Scientist: The target is a BrnT family toxin from Rhizobiaceae, with this sequence: MRIVFDEIKRRSNIQKHGYDFDLIEHSFFVAARIFEAKQGRKVAIGPIGPNLISVIFVPLGREGLSVLSMRRASKKERRAYGIV

The binder is an antibody Fv that starts as: VH: EVKLVESGGGLVQPGGSRKLSCAASGFDFEFYGMAWVRQAPGKGPEWVAFIFYAVNPTYYADTVTGRFTISRENAKNTLYLEMSSLRSEDTAMYYCARRERDGIRSRRLEYWGQGTSVTVSS VL: DVVMTQTPLSLPVSLGDQASISCRSSQSLPFYSSSITTHWYLQKPGQSPKLLIYKLPSRASGVPDRFSGSGSGTDFTLKISRVEAEDLGVYFCSQYYEYTMTFGGGTKLEIK

A model of the two together, with the target as the first chain:
């Protein structure tokens, strides 16, 4: 499975949210809880280090995905992940 | 031109501490993940730590976990390695390196500094 | 935790010889093509390692075409078609997996 992203979006996400798409490894998606979002997008919520992270992505068929946004999970997203 | 210059090495007694610096120039430092890699005399390199830009998540080799701290000051284009509880097996040349980015995620280290030597001996 | 094993430890050659250096990883990597994250470095005395091959068979900038890398799974090879004096030194393979990187112990390419 390939993880791809646009470099302009990567740099913008670093500036806006402080998270680097390049941090994401395949194991993040294996461990994440995945939810549907609008317009064919999905949200993966899972841990990276000590933080719970929300990644918005678009599937690219069965063999890849395109990352659109990455940020710290919101309170609502943490509840959806099941931090109880 | 990409340049990485390490400093802060020297002779340290066992149990001591040392802080290494790596001055970066010639690239947008804040957009690159950075690594420390060490090499004991006559041995292969050993990865020590990675740090990323985003909230600076950090990762460590098992051999140094709990004793070493990688950090960065993006405003100063500087990478750091704080070493504590030093042991004789920490004796090595310490290099900083830039983690390259490409669309296929090769994770290669293309640019390395010249290194700074740390010797742990009584 | 990946262990990279290089053979031989020392490779004496004459200038102009073909040289071949092997690297074996202790496990195949899930989610990755091993060739994507397997790299080769050359270290000359008193210098830091320099990248030769990344994402097999890609050569780093300025690396001549007499260097070629190949392999898949757990077995990787670096070949030098005609050894020149500037090729002498210690060669290291490396592999990245999930925030960790492992290097081989090295192969010294030296004159007979």
């Amino acid at each position: 499975m390939r993880i791809v992203f646009d470099e302009i979006k990567r740099r913008s996400n670093i500036q806006k949210h402080g998270y680097d798409f390049d941090l994401i490894e395949h194991s993040f998606f294996v461990a994440a809880r995945i939810f549907e979002a609008k317009q064919g997008r999905k949200v993966a919520i899972g841990p990276i280090g000590p933080n719970l992270i929300s990644v918005i992505f678009v599937p690219l068929g069965r063999e890849g995905l395109s990352v659109l946004s990455m940020r710290r999970a919101s309170k609502k997203e943490r509840r959806a992940y099941g931090i109880v | 031109e990409v340049k990485l210059v390490e400093s802060g090495g020297g002779l340290v007694q066992p149990g001591g501490s040392r802080k290494l610096s790596c001055a970066a120039s010639g690239f947008d430092f804040e957009f690159y993940g950075m690594a420390w890699v060490r090499q004991a005399p006559g041995k292969g390199p050993e990865w020590v730590a990675f740090i990323f830009y985003a909230v600076n998540p950090t990762y460590y080799a098992d051999t140094v976990t709990g004793r070493f701290t990688i950090s960065r000051e993006n405003a100063k284009n500087t990478l750091y390695l704080e070493m504590s509880s030093l042991r004789s097996e920490d004796t090595a040349m310490y290099y900083c390196a830039r983690r390259e980015r490409d669309g296929i995620r090769s994770r290669r280290l293309e640019y390395w500094g010249q290194g700074t030597s740390v010797t742990v001996s009584s | 935790d990946v262990v990279m094993t290089q053979t031989p430890l020392s490779l004496p050659v004459s200038l102009g010889d073909q040289a071949s250096i092997s690297c074996r990883s202790s496990q195949s990597l899930p989610f990755y093509s091993s060739s994507i994250t397997t790299h080769w470095y050359l270290q000359k005395p008193g210098q830091s390692p320099k990248l030769l091959i990344y994402k097999l068979p890609s050569r780093a900038s300025g690396v001549p075409d007499r260097f070629s890398g190949s392999g898949s799974g757990t077995d990787f090879t670096l070949k030098i078609s005609r050894v020149e004096a500037e090729d002498l030194g210690v060669y290291f393979c490396s592999q990245y997996y999930e925030y960790t990187m492992t290097f081989g112990g090295g192969t010294k390419l030296e004159i007979k």

Where does it sit?

Colleague: On a site of mostly helices and loops, spanning basic R10 and R11, hydrophobic I14 and L23, and acidic D22 and E25. Target residues have no prefix; H: and L: mark the binder's heavy and light chains, each numbered sequentially. All structures and binding effects here are predictions, and none is measured.

Scientist: What does H:R101Q in CDR-H3 do?

Colleague: It ranks higher and becomes the best design so far. The arginine forms a salt bridge with E7 but lies near the positive R10 and R11. Glutamine gives up the bridge and still rests against R10, so relief from repulsion probably outweighs the loss.

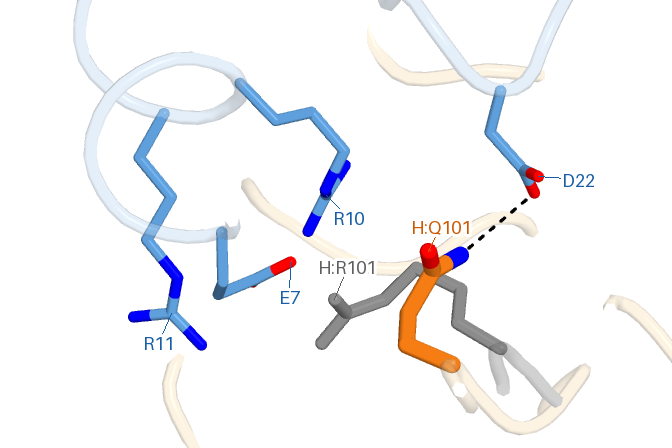
H:R101Q is shown with the old side chain gray, the new one orange, and target residues E7, R10, R11 and D22 blue. Each close-up shows one of several predicted models, with close polar atoms joined by dashes; the discussion ignores those that don't recur across predictions.

Scientist: Building on that, what about H:D28Y/H:E30Q/H:F31Y/H:F52Y in CDR-H1 and CDR-H2?

Colleague: That design ranks far lower. It removes the charge that pairs H:D28 with R11 and alters two packing rings, H:F31 against R11, I14 and Q15, and H:F52 against D20, D22 and L23. No reliable pose emerges, and no single edit can be blamed.

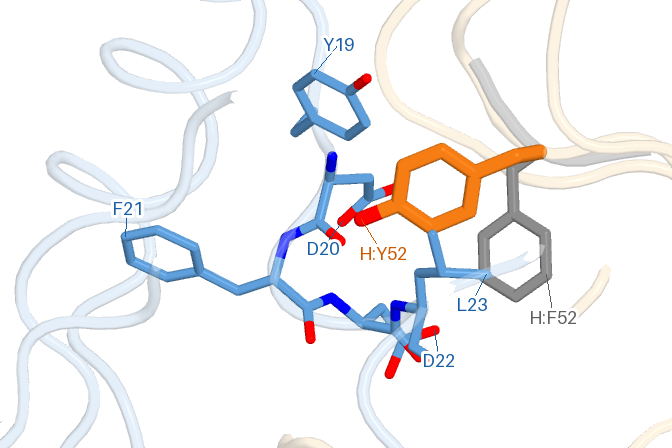
H:F52Y is laid onto the earlier design's pose beside target residues Y19 through L23.

Scientist: And H:D28K/L:Y96M?

Colleague: It is predicted to diminish binding greatly. Its placement is uncertain, but lysine could repel R11, which the aspartate attracts, and methionine in CDR-L3 lacks the hydroxyl with which tyrosine can hydrogen-bond to E25.

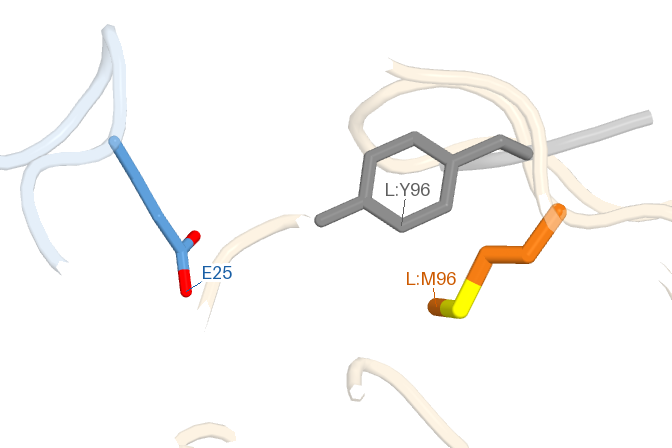
L:Y96M is shown with target residue E25.

Scientist: How does H:F52R/H:R105L/L:Y32F/L:Y96V fare?

Colleague: It is far inferior by the score, with no dependable structure. The edits remove the salt bridge from H:R105 to D22 and both tyrosines' hydrogen bonds to E25, and put a charge beside L23. Stripping so many partners from the acidic patch plausibly contributes.

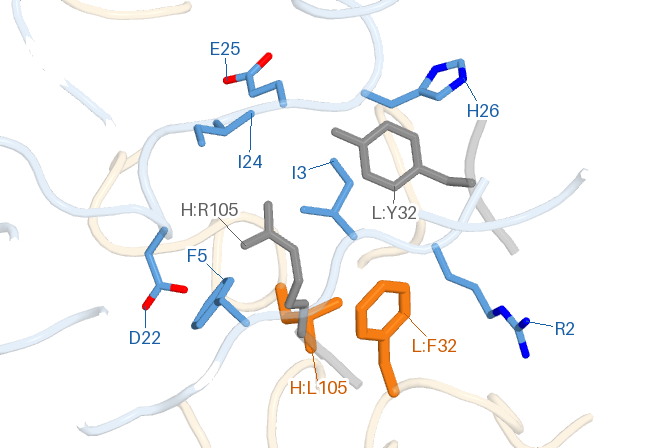
H:R105L and L:Y32F appear with target residues including I3, F5, D22 and E25.

Scientist: What about H:F31Q/H:Q101I/H:I104T/H:R105G?

Colleague: This set is expected to enhance affinity, and all four edits carry forward. Where H:Q101 packs only against R10, isoleucine also reaches F5 and D22. H:G105 forfeits the arginine's bridge to D22, while nearby H:G103 gains a backbone-to-backbone hydrogen bond with F5 and H:T104 grazes the target. H:Q31 keeps the R10, R11 and I14 contacts but loses Q15, and H:D28 loses its bridge. A closer fit of CDR-H3 may explain the gain, though no edit is isolated.

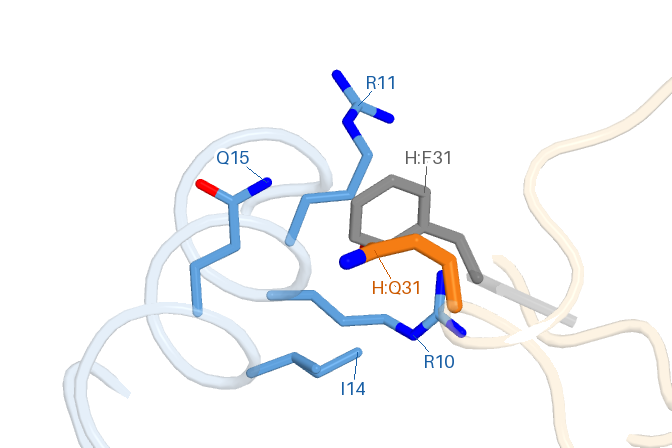
H:F31Q is shown with target residues R10, R11, I14 and Q15.

Scientist: From there, what does H:F52H/H:Y53G/H:I101F/L:S33T do?

Colleague: It ranks lower. H:F101 adds contact with F21, and L:T33 brushes M1. But H:G53 loses the tyrosine's packing against I14 and G18, and H:H52 keeps L23 while losing D22. The CDR-H2 losses may outweigh the additions.

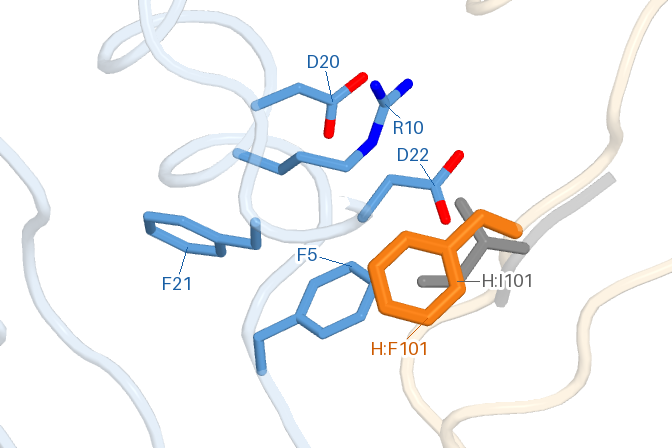
H:I101F is shown among target residues F5, R10, D20, F21 and D22.

Scientist: And L:Y99R alone?

Colleague: It is expected to reduce affinity sharply. This CDR-L3 tyrosine hydrogen-bonds to the L23 backbone and lies against L23 and E25. With arginine, the binder cannot be placed reliably. A positive charge might seem suited to E25, but the ring's shape apparently matters more.

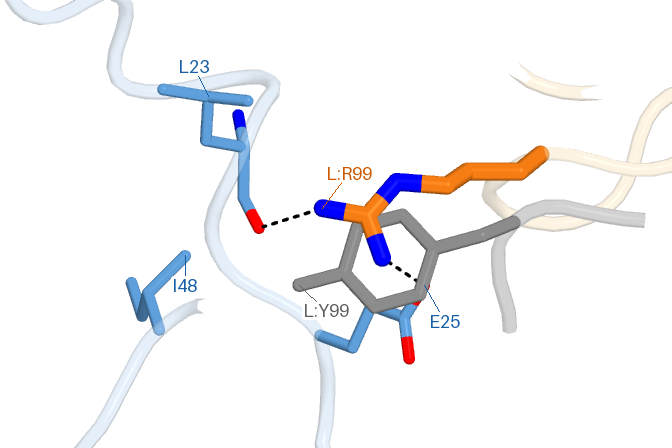
L:Y99R appears with target residues L23, E25 and I48.

Scientist: What happens with H:G103D/L:Y99H?

Colleague: The design ranks far lower, and its pose is unresolved. Aspartate adds bulk and charge where H:G103 meets the F5 backbone, and histidine may fall short of the tyrosine's hydrogen bond to L23. Either could be responsible.

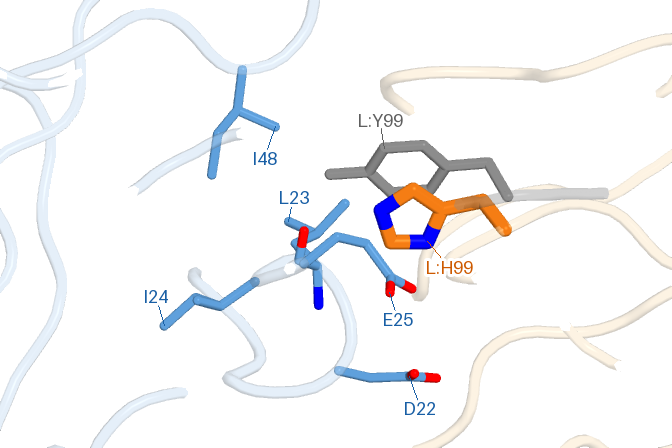
L:Y99H is laid onto the earlier design's pose near target residues D22 through E25 and I48.

Scientist: How about H:G33S/H:V55I/H:Y59I/H:R99K?

Colleague: By the score, it is far inferior. H:S33 gains a hydrogen bond to D22, H:K99 preserves the bridge to it, and neither isoleucine makes lasting contact. Elsewhere, L:F31 gains a backbone bond with M1, while H:Q31 loses its bond to R10 and its packing against I14. Loosening CDR-H1 may be the larger effect.

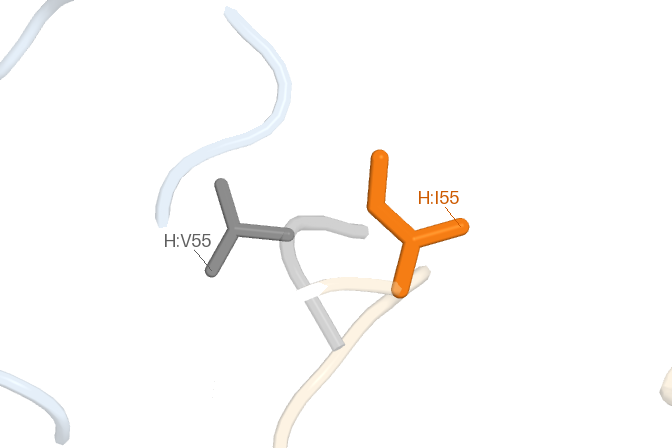
H:V55I is shown with the old binder laid onto the new pose and no target residue close enough to draw.

Scientist: What of H:G103I/L:Y32T?

Colleague: Predicted binding diminishes greatly, with no trustworthy pose. L:Y32 only skims H26 in the best design so far, whereas H:G103 bonds to F5. A branched side chain might obstruct that backbone pairing, but the two edits are not separated.

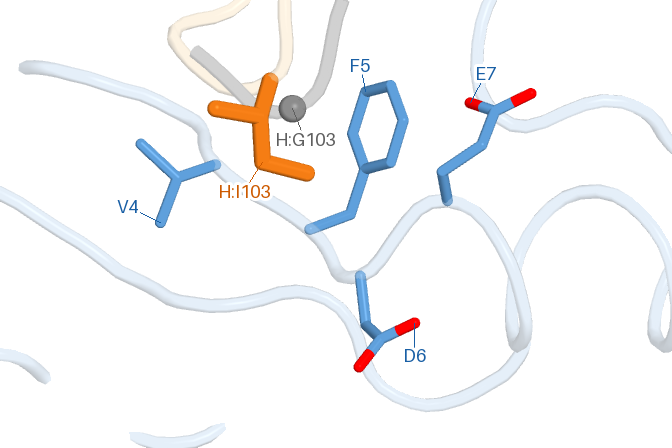
H:G103I is laid onto the earlier design's pose beside target residues V4, F5, D6 and E7.

Scientist: And H:A54N/H:P57I in CDR-H2?

Colleague: That pair is predicted to boost binding and joins the best design so far. Asparagine lightly touches G18 and Y19, where alanine has no stable contact, and isoleucine sits against L23 as proline does. Such small contact changes do not clearly explain the gain.

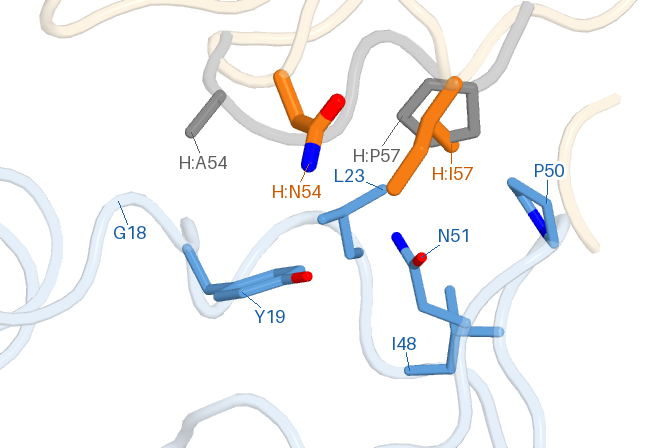
H:P57I and H:A54N appear with target residues including G18, Y19, L23 and I48.

Scientist: What does H:Q31Y/H:I101V/L:F31Y/L:Y99R do on that background?

Colleague: It ranks far lower. New hydrogen bonds form, including H:Y31 to Q15 and the L:Y31 backbone to M1. However, packing is lost between H:101 and R10, L:31 and V30, and L:99 and L23. Extra polar contacts seem a poor trade for that packing, and the result agrees with L:Y99R alone.

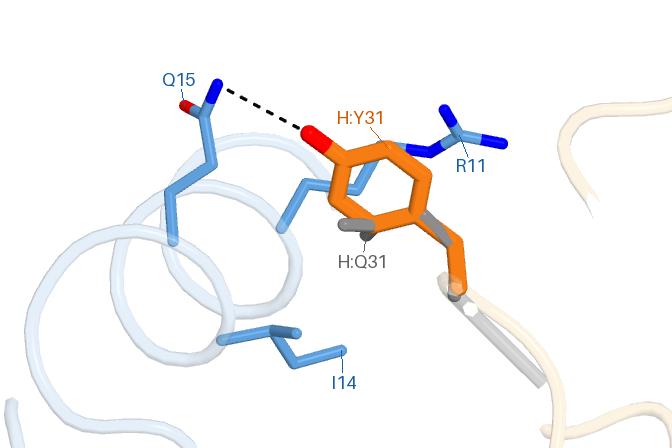
H:Q31Y is shown with target residues R11, I14 and Q15.

Scientist: How does H:Q31F/H:Y53T compare?

Colleague: It is superior by the score, so both edits stay. The restored phenylalanine regains Q15 while keeping R10, R11 and I14. Threonine holds on to I14 and trades G18 for D20, and H:Y32 gains a hydrogen bond to R11. Together they may fit this helix better.

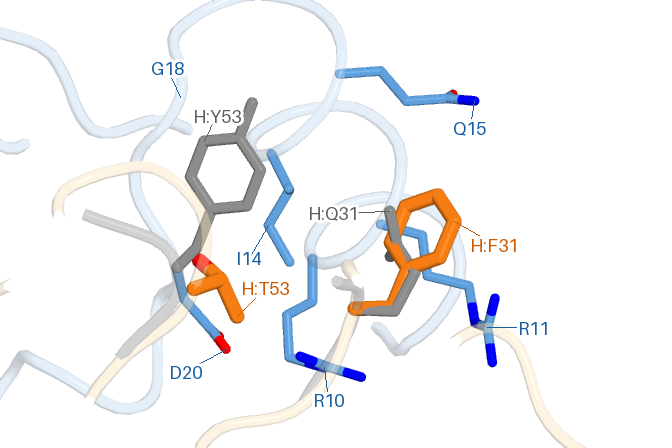
H:Q31F and H:Y53T appear with target residues R10, R11, I14, Q15, G18 and D20.

Scientist: What about H:Y59F/L:E98Y?

Colleague: Expected affinity is much reduced. Although L:E98 sits near the like charge of E25, it hydrogen-bonds to S27 and to the backbones of H26 and S27. Tyrosine retains only packing against S27. H:59 stays marginal, and H:T53 loses D20. The glutamate's hydrogen bonds are probably worth the repulsion.

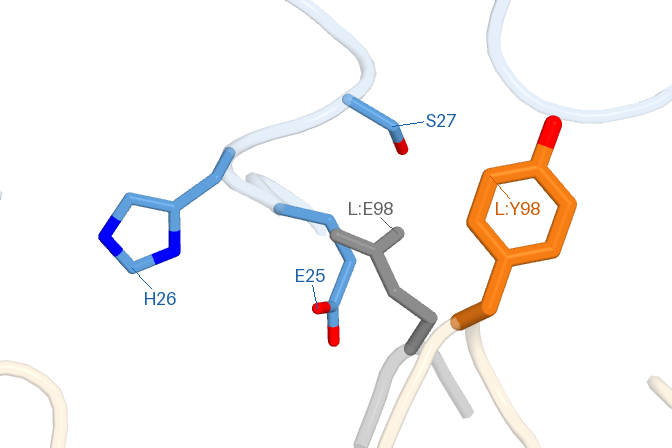
L:E98Y is shown with target residues E25, H26 and S27.

Scientist: And H:G103V/H:R107N in CDR-H3?

Colleague: This design ranks far lower. H:R107 bridges to both D22 and E25 and bonds to the backbones of D22 and I24, while asparagine holds none of these. Valine loses the backbone bond with F5, and the binder shifts. Two likely anchors disappear together.

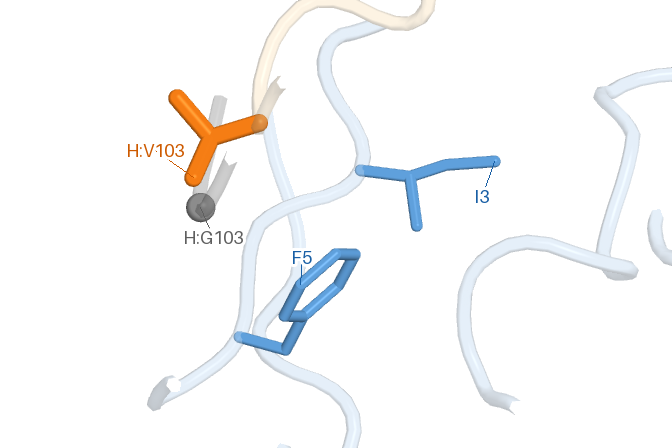
H:G103V appears beside target residues I3 and F5.

Scientist: What comes of H:F52Y/H:G103S/L:F31Y/L:M101L?

Colleague: It is predicted to diminish binding substantially. Yet H:Y52 keeps its packing, H:S103 keeps the F5 bond, L:Y31 adds V30, and L:101 stays off the target. L:Y99 does lose its packing against L23, but the contacts hardly account for so large a drop.

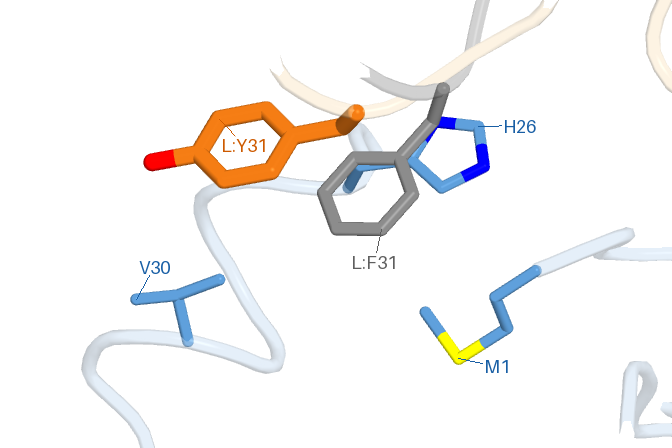
L:F31Y is shown with target residues M1, H26 and V30.

Scientist: And H:F52Y by itself?

Colleague: It ranks about the same, so H:F52 stays. Either ring lies against D22 and L23. The hydroxyl appears tolerated, which points to the other edits, or their combination, in the previous design.

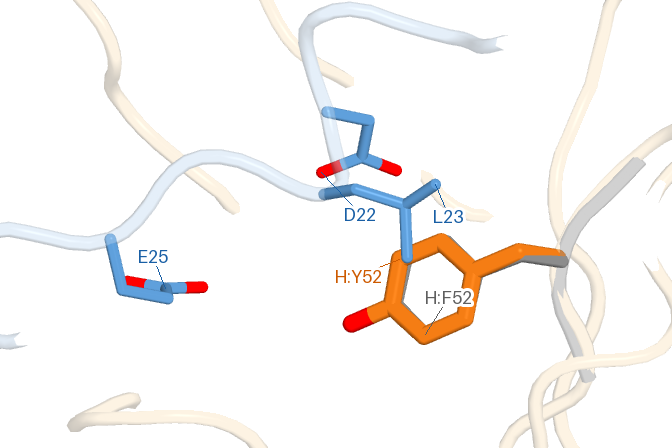
H:F52Y appears with target residues D22, L23 and E25.

Scientist: Which design is best overall?

Colleague: The one carrying H:Y53T/H:A54N/H:P57I/H:R101I/H:I104T/H:R105G, with H:F31 restored and the light chain unchanged. It ranks far higher than the start and has a confidently predicted interface. Its sequence is: VH: EVKLVESGGGLVQPGGSRKLSCAASGFDFEFYGMAWVRQAPGKGPEWVAFIFTNVNITYYADTVTGRFTISRENAKNTLYLEMSSLRSEDTAMYYCARREIDGTGSRRLEYWGQGTSVTVSS VL: DVVMTQTPLSLPVSLGDQASISCRSSQSLPFYSSSITTHWYLQKPGQSPKLLIYKLPSRASGVPDRFSGSGSGTDFTLKISRVEAEDLGVYFCSQYYEYTMTFGGGTKLEIK

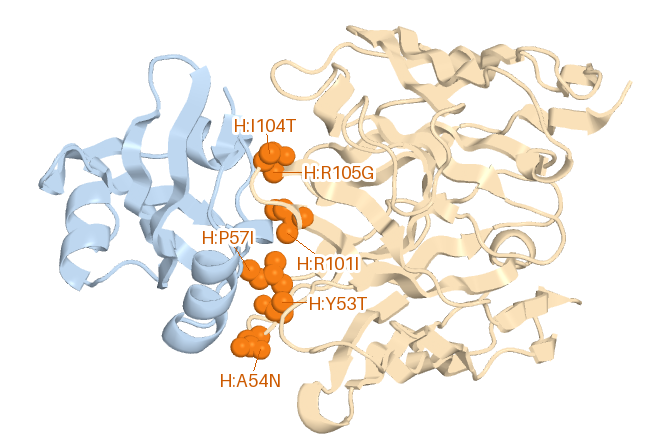
The whole final complex shows the target in pale blue, the binder in pale orange, and side chains that differ from the start as orange spheres.

Scientist: So what does this target want from a binder?

Colleague: The predictions favor positive charge at the acidic patch, with H:R99 and H:R107 meeting D22 and the latter also reaching E25. Beside R10 and R11 they favor an uncharged H:101, an isoleucine in the best design. That helix is also met by aromatic H:F31 and H:Y32 and acidic H:D28.

Around L23, they favor packing from phenylalanine or tyrosine at H:52, isoleucine at H:57 and especially tyrosine at L:99. Along E25 to S27, they favor hydrogen-bonding partners, L:Y96 and L:E98. Glycine at H:103 suits backbone pairing with F5, and every design replacing it ranks far lower, though always alongside other edits.

They argue directly against arginine at L:99 and H:101. Less directly, since those edits come in groups, they argue against shortening H:R107, removing the side chain at H:53, or giving up established packing just to add hydrogen bonds.